A tryptophan sits in a loop at one end of this binding site, its broad ring offering a surface for a binder to lean on. It belongs to a fibroblast growth factor from Clupeocephala, a group of bony fishes, and the starting design is a minibinder of 66 residues, folded into two helices. Every structure and outcome here is a model's prediction, plausible but untested by experiment.

Target sequence: RAARGPLGPTRGSQGRHVRSYSHLQGDIRMRKLFSFQKFFLRIDKNGQVNGTKSKDDPLSILEITSVDVGVVAIKGLNSNYYLAISKKGEVYGAREFGVDCSLKERIEENGYNTYASAMWKNKKRQMFVGLNVHGKPLRGKKTRRKNRATHFLPIVV

Starting binder: QEEEEEEERLRRSKRILEMFAQFLASFEKRAKENEEDGDDDEDKKKMEKLFKLFSSRYKEEMRKLQ

A model of the two together, with the target as the first chain:
């Protein structure tokens, strides 16, 4: 059964192996987020959120943790700041995980992801993470779901 | 092989627990600030929903370590 067993019936070995380890890793994903504006989202060691064109910038490596269905926390792996959106719409890096750091992750029609505050809205409108053409963060109150500047392609690290 | 997977599993659970603990520890402070600012009932309900969510996840993650 070894010749069949390791990768034999999909329900047997493969399902068990993938499930047991991937489920633990599935709560935490290592990704870069490549914006439609052609920047990698980064959180620097001062807690500032911006974009870089360098694909080798270690500050663009993000740890994305699923905290509920469709809700994630995003942390800069090497800066240790959480991606956050304040009640007034400021996008920033937070040292500790809190209400500002809870983000709704959604796959949009174009295959890119959006990340919106799970807690705060601007007059019933969601506030999204986004980057402008210069790689600077958009103000959350000036964002919309269909604005491509809020769209990010997750890239496996 | 099994030891490395177990260590990685425990490390992931510890990171998740710390994240939830940080949220819960800051919750009272944030809720008090919202109360003083006259936050509306919708904000208070969202805060309570998030608190219940993370309290539940904290308990579940603690069970994985036992």
């Amino acid at each position: 059964r070894a010749a069949r067993g390791p990768l034999g019936p999909t329900r047997g070995s493969q399902g068990r192996h993938v499930r047991s380890y991937s489920h633990l890793q599935g709560d935490i994903r290592m990704r870069k987020l490549f914006s439609f504006q052609k920047f990698f989202l980064r959180i620097d060691k001062n807690g500032q959120v911006n974009g870089t064109k360098s694909k080798d910038d270690p500050l663009s490596i993000l740890e994305i943790t699923s905290v509920d269905v469709g809700v994630v926390a995003i942390k800069g792996l090497n800066s240790n700041y959480y991606l956050a959106i304040s009640k007034k719409g400021e996008v920033y890096g937070a040292r500790e995980f809190g209400v500002d750091c809870s983000l709704k992750e959604r796959i949009e029609e174009n295959g890119y992801n959006t990340y919106a505050s799970a807690m705060w809205k601007n007059k019933k409108r969601q506030m999204f993470v986004g980057l402008n053409v210069h790689g600077k963060p958009l103000r959350g109150k000036k964002t919309r779901r269909k604005n491509r500047a809020t769209h990010f392609l997750p890239i496996v690290v | 092989q099994e030891e490395e997977e177990e260590e990685e599993r425990l490390r992931r659970s510890k990171r998740i627990l710390e994240m939830f603990a940080q949220f819960l520890a800051s919750f009272e402070k944030r809720a008090k600030e919202n109360e003083e600012d006259g936050d509306d009932d919708e904000d208070k309900k969202k805060m309570e929903k998030l608190f219940k969510l993370f309290s539940s996840r904290y308990k579940e993650e603690m069970r994985k370590l036992q």

That tryptophan is the target's Trp120, next to Met119 and near Lys87. The site continues across a loop carrying Phe97 to a strand carrying Val67 and Asp68. Each mutant is built on the best design so far, the incumbent, and compared with it.

## Mutant 1: M47E + F54Y

Both swaps are in the binder's second helix, where Met47 rests on the target's Val99 and Met119, and Phe54 on its Val67 and Phe97. Predicted affinity stays about the same, so the starting design remains the incumbent.

Glu47 touches only Met119, while Tyr54 keeps the old ring's contacts and adds a hydrogen bond to the target's Ser102. Both swaps may be harmless, or a gain may cancel a loss.

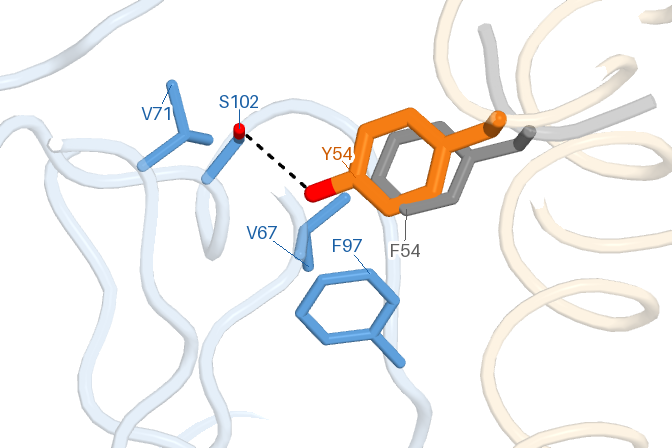
F54Y beside the target's Val67, Phe97 and Ser102, with the old side chain gray, the new one orange and target residues blue. Throughout, dashed lines are the polar contacts of just the one model drawn; some don't hold up in repeat predictions, and the text doesn't count them.

## Mutant 2: R9S + R15M

In the first helix, Arg9 has no lasting hold on the target, while Arg15 forms a salt bridge with its Glu63. The way I read the prediction, this is a loss for binding, and neither swap is kept.

The model cannot place this mutant with confidence. Losing the salt bridge might matter, but so might removing positive charge from an acid-rich stretch of the binder.

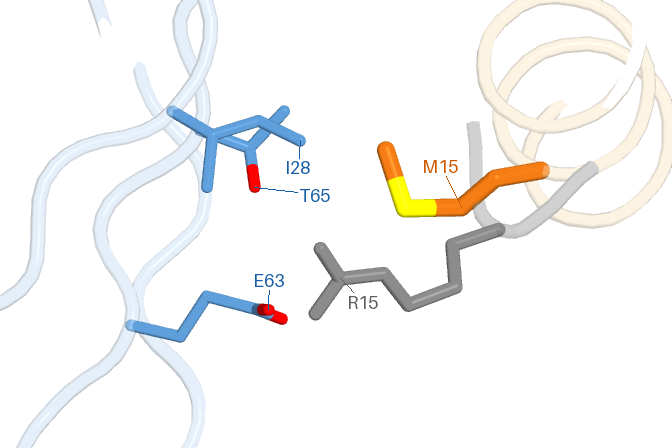
R15M with the target's Ile28, Glu63 and Thr65.

## Mutant 3: F20Y + K46E

Phe20, in the first helix, lies against the target's Val67. Lys46, in the second, rests on its Met119 and hydrogen-bonds to that residue's backbone. Modelled affinity stands far above the incumbent's, and this mutant takes over.

Tyr20 keeps the packing and adds a hydrogen bond to the Val67 backbone, while Glu46 only grazes the target's Met119 and Lys121. The binder's Arg15 trades Glu63 for the backbone of the target's Gly26. Tyrosine's hydroxyl may anchor the helix, and an acid may suit the lysine nearby, but the credit belongs to the pair.

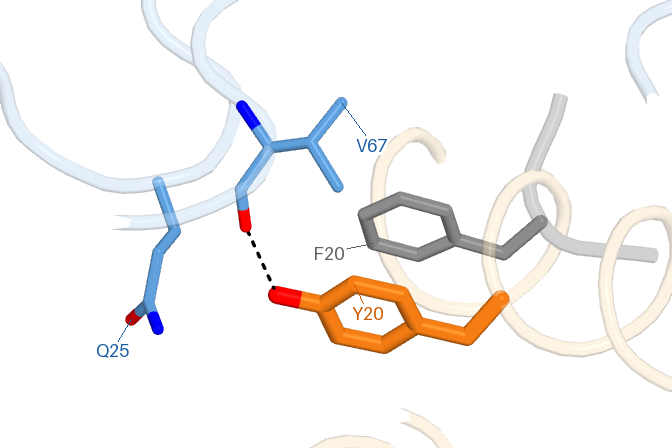
F20Y with the target's Gln25 and Val67.

## Mutant 4: R15I + R57I

Besides bonding to Gly26, the binder's Arg15 leans on the target's Ile28. Arg57, late in the second helix, pairs with the target's Asp68. What these swaps do to predicted binding is weaken it sharply, so they are dropped.

Ile15 just brushes Ile28, and Ile57 touches the target's Gln25 and Asp68. Isoleucine can offer neither a side-chain hydrogen bond nor a charge, which may be costly at either position.

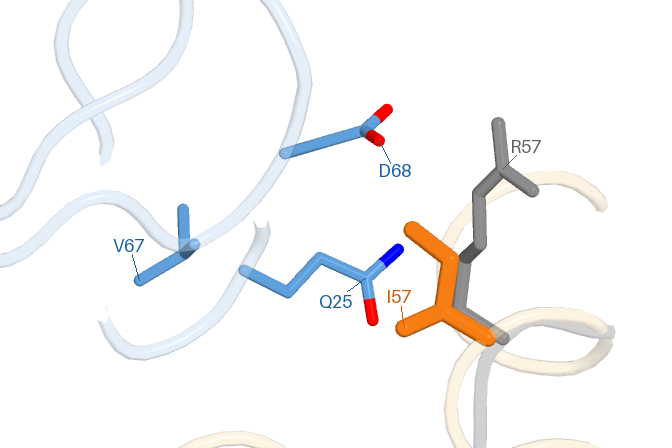
R57I with the target's Gln25, Val67 and Asp68, the earlier binder overlaid on the mutant's pose.

## Mutant 5: R30E + E46D

Arg30, in the first helix, lies on the target's Trp120 and forms a salt bridge with its Asp100. The binder's Glu46 has only its light touch on Met119 and Lys121. Predicted affinity goes down steeply, and the incumbent stays.

No reliable pose emerges. I suspect the charge reversal, which would put an acid beside Asp100, though the shorter Asp46 could contribute.

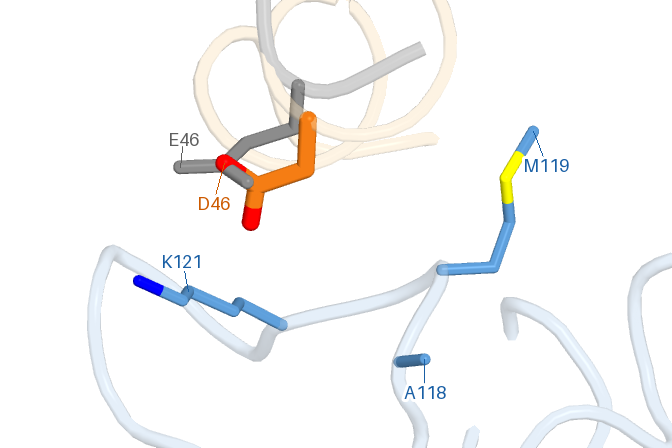
E46D with the target's Ala118, Met119 and Lys121, the mutant overlaid on the earlier design's pose.

## Mutant 6: R15Q + Q22Y

The binder's Arg15 meets the target's Gly26 and Ile28, while Gln22, further along the same helix, sits against its Phe97. By the model's account, this is a heavy loss for binding, and the pair is discarded.

Again the pose is uncertain. Glutamine lacks arginine's reach and charge, and tyrosine could crowd Phe97, but the two effects cannot be separated.

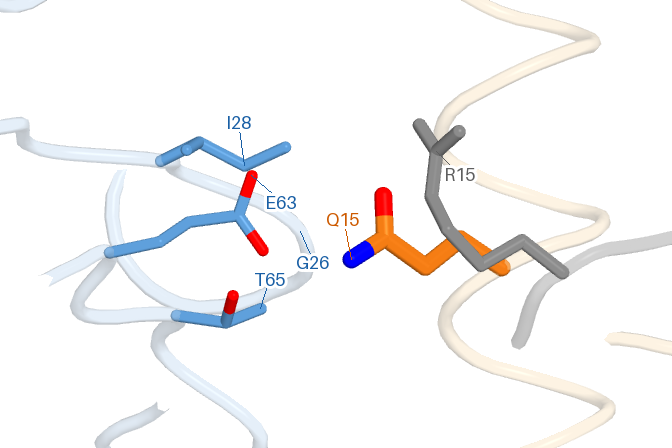
R15Q with the target's Gly26, Ile28, Glu63 and Thr65.

## Mutant 7: N34L

Asn34, toward the end of the first helix, skims the target's Lys87 and Trp120. Computed affinity stands roughly level with the incumbent's, so the swap is not adopted.

Leu34 settles against Lys87. A leucine can nestle along a lysine's hydrocarbon stem, but this peripheral contact seems to add little here.

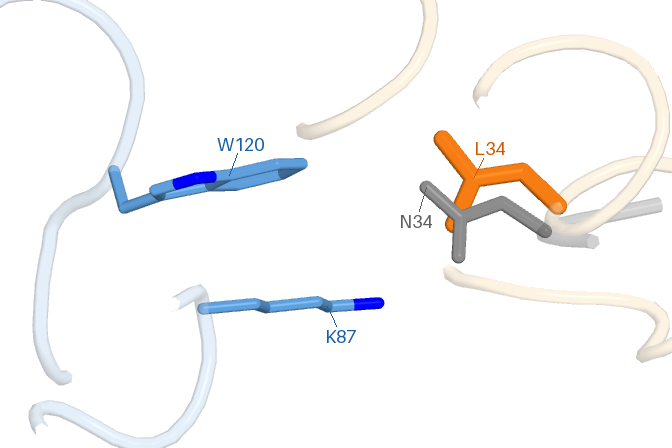
N34L with the target's Lys87 and Trp120.

## Mutant 8: R12I + F54V

Arg12, in the first helix, stretches over the target's Gln25 and Gly26 and forms a salt bridge with its Asp27. The binder's Phe54 covers Val67. The swaps are predicted to weaken binding greatly, and neither survives.

Ile12 and Val54 both fail to hold any contact, and the binder's Ile16 slips off Gln25 and Val67. The shorter side chains probably cannot reach the target, though either swap could account for most of the damage.

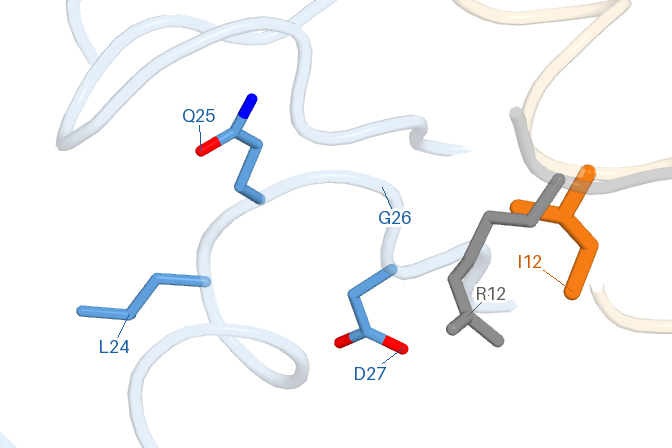
R12I with the target's Leu24, Gln25, Gly26 and Asp27.

## Mutant 9: M19V

Met19, midway along the first helix, nestles against the target's Thr65 and Phe97. Predicted affinity falls a long way, leaving the incumbent in place.

Val19 touches Val67 and Phe97 but misses Thr65, and the binder's Arg12 loses its packing on the target's Gln25, Gly26 and Asp27. This lone swap suggests that being hydrophobic is not enough. Methionine is long and flexible, whereas valine is short, branched and less at home in a helix.

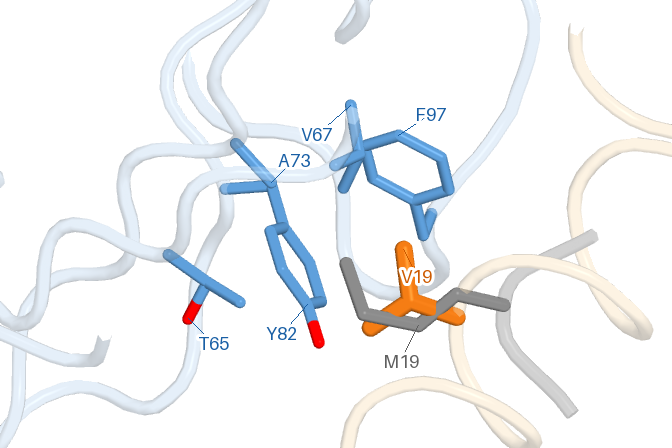
M19V with the target's Thr65, Val67, Ala73, Tyr82 and Phe97.

## Mutant 10: F54R

This swap replaces the binder's Phe54, the ring over the target's Val67, with a charged side chain. As modelled, it is a major loss for binding and is set aside.

Arg54 gains a salt bridge to the target's Asp68 and a hydrogen bond to its Ser102, but it leaves Val67 and the binder's pose shifts. The new polar bonds apparently cannot replace hydrophobic packing. A preference for a ring would also fit the earlier tyrosine and valine mutants.

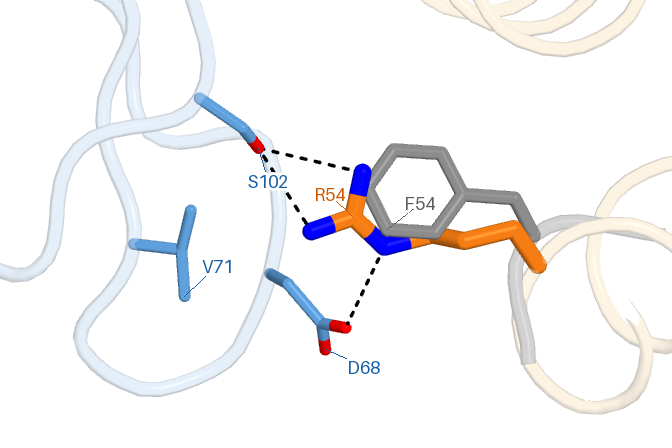
F54R with the target's Asp68, Val71 and Ser102, the earlier binder overlaid on the mutant's pose.

## Mutant 11: I16L + F27A

Both positions are in the binder's first helix. Ile16 contacts the target's Gln25, Gly26 and Val67, and Phe27 contacts its Val99 and Met119. Expected affinity stands above the incumbent's, and both swaps carry forward.

Leu16 rests on Gly26, Ala27 hardly reaches Val99, and the binder's Met19 now meets the target's Tyr82. The swapped residues touch less than before, so their contacts do not explain the gain. Leucine and alanine both favor helices, and losing a bulky ring might let the binder seat better.

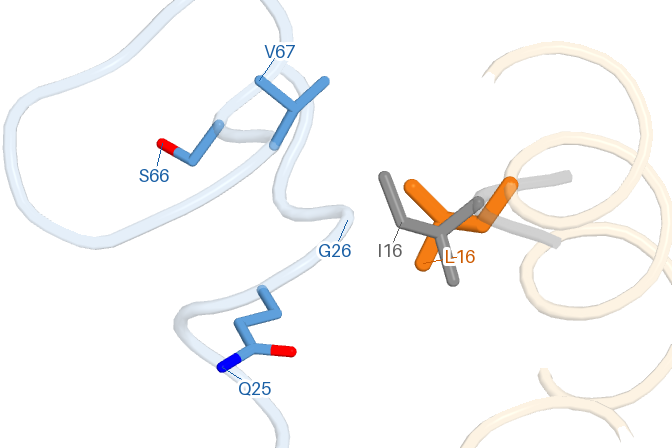
I16L with the target's Gln25, Gly26, Ser66 and Val67.

## Mutant 12: N34L

This swap returns on the new incumbent, where the binder's Asn34 only brushes the target's Trp120. What it does to predicted binding this time is strengthen it, and Leu34 is kept.

The leucine makes only glancing contact with Lys87 and Trp120, but the binder's Met47 now packs against the tryptophan. The benefit may be indirect, and it appears to depend on the I16L + F27A background.

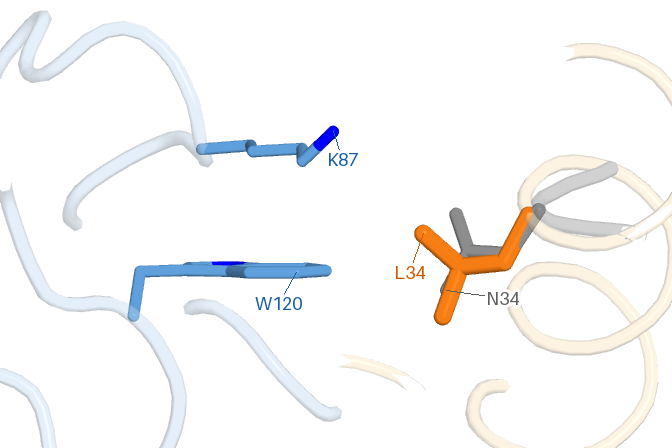
N34L with the target's Lys87 and Trp120.

## Mutant 13: Q1L + R57K

Gln1, at the binder's tip, has no regular partner on the target, while Arg57 pairs with the target's Asp68. Predicted affinity hardly moves, and the incumbent holds.

Leu1 also finds no partner. Lys57 preserves the salt bridge and touches the target's Val67, suggesting that either positive side chain can serve.

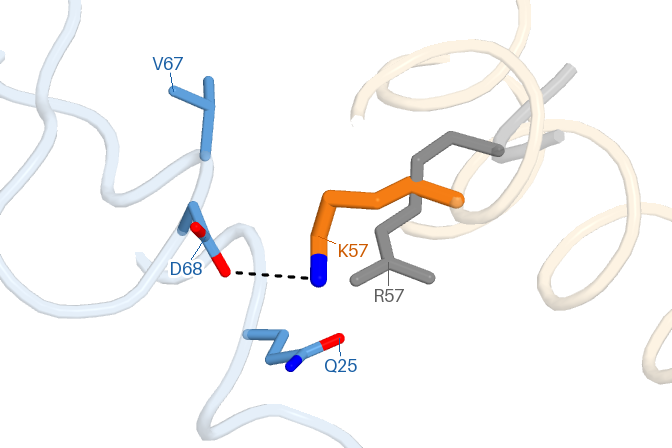
R57K with the target's Gln25, Val67 and Asp68.

## Mutant 14: E3G

Glu3, at the start of the first helix, makes no persistent contact with the target. I read the prediction as a non-event for binding, and the swap is left behind.

Gly3 stays clear of the target too. Glycine tends to loosen helices, but fraying this far from the interface probably matters little.

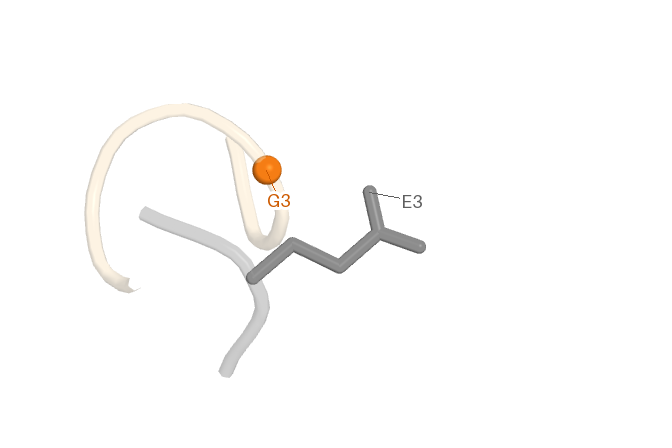
E3G, with no target residue near enough to draw.

## Mutant 15: L10V + R57K

Leu10, in the first helix, does not engage the target, and the binder's Arg57 has its salt bridge to Asp68. Modelled affinity is about level with the incumbent's, so neither swap is retained.

Val10 stays off the interface and Lys57 again pairs with Asp68. The binder's Arg15 bonds to the target's Gly26 backbone, with no evident benefit.

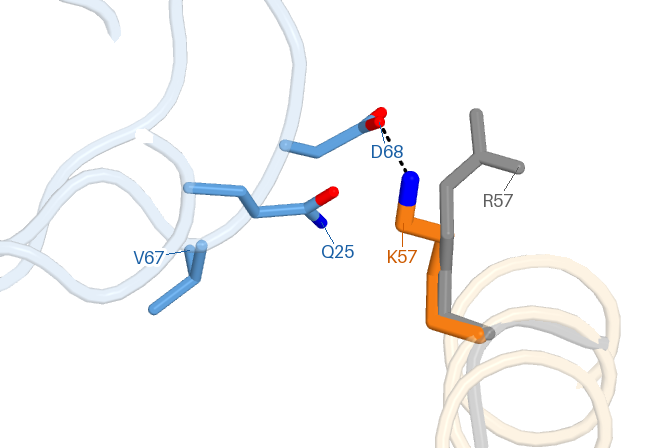
R57K with the target's Gln25, Val67 and Asp68, the earlier binder overlaid on the mutant's pose.

## Mutant 16: E42D

Glu42, early in the second helix, has no stable contact with the target. Shortening it leaves predicted binding much as it is, and the incumbent stays.

Asp42 does form a salt bridge with the target's Lys124. Charge pairs at the rim of an interface often earn little, since water competes for both partners, and that may apply here.

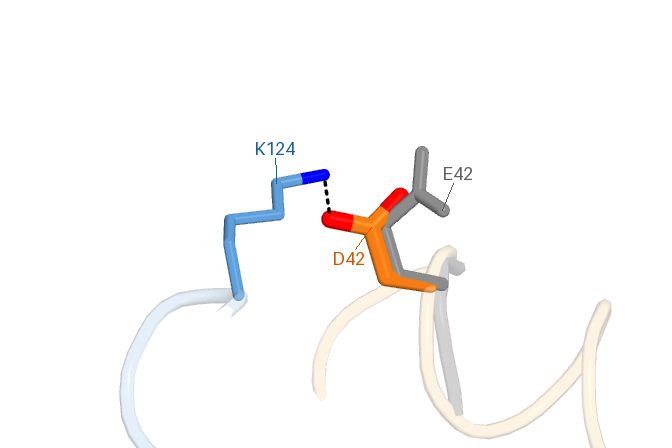
E42D with the target's Lys124.

## Mutant 17: F23S

Phe23, in the first helix, spreads across the target's Phe97, Gly98 and Val99. Predicted affinity drops sharply, and the swap is rejected.

Ser23 reaches only Phe97. The binder's Gln22 also loses a hydrogen bond to the Phe97 backbone, and its Met47 leaves Trp120. Glycine has no side chain, so a flat ring can lie close over this stretch, and serine probably leaves a gap that unsettles neighboring contacts.

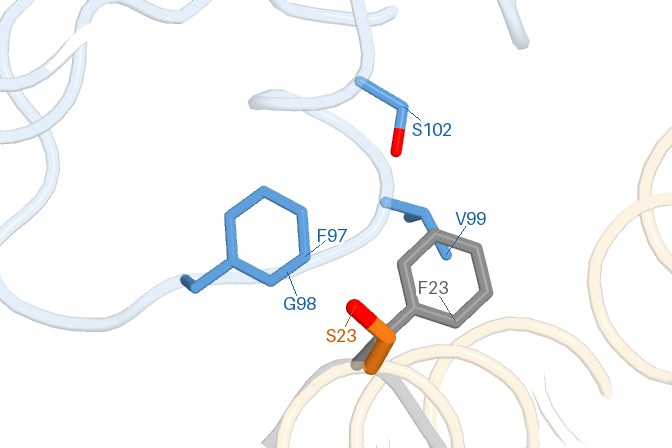
F23S with the target's Phe97, Gly98, Val99 and Ser102.

## What this target wants

The best design is mutant 12, carrying I16L + F20Y + F27A + N34L + K46E. It has a confidently modelled interface and is predicted to bind far better than the starting design.

Final binder: QEEEEEEERLRRSKRLLEMYAQFLASAEKRAKELEEDGDDDEDKKEMEKLFKLFSSRYKEEMRKLQ

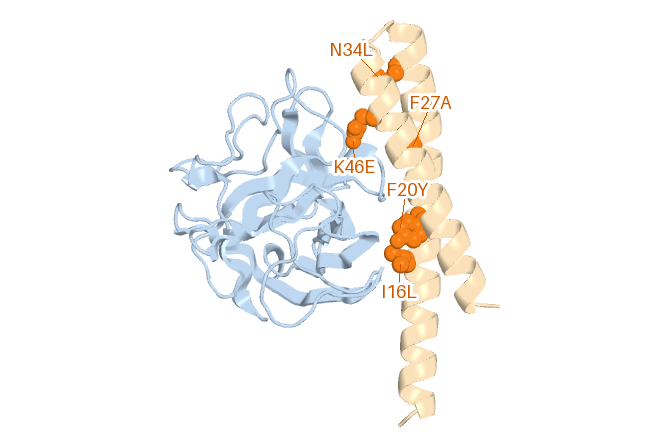
The final complex, with the target pale blue, the binder pale orange and the side chains that differ from the start as orange spheres.

The predictions favor a hydrophobic center made of large side chains. Single swaps make the clearest case for three binder positions: a long, flexible Met19 against the target's Thr65, Tyr82 and Phe97, a ring at 23 over its Gly98 and Val99, and a ring at 54 on its Val67. The binder's Met47 and Leu50 extend this surface to the target's Met119.

Tyr20, bonded to the target's Val67 backbone, is favored together with Glu46, and Leu16 together with a small Ala27. Leu34 helps only once that second pair is present.

Around the center, the best design matches the target's charges. The binder's Arg12 faces Asp27, Arg30 faces Asp100, and arginine or lysine at 57 faces Asp68, while the binder's Asp39 and Asp43 meet the target's Lys87. Arg15 also looks worth keeping. The evidence for keeping these arginines comes from paired swaps, and the two aspartates were never varied.

The predictions argue against shrinking the binder's Met19 or Phe23, trading its ring at 54 for a charge, and probably placing an acid opposite the target's Asp100. They offer little reward for changing the binder's N-terminal tip or adding a salt bridge to the target's Lys124.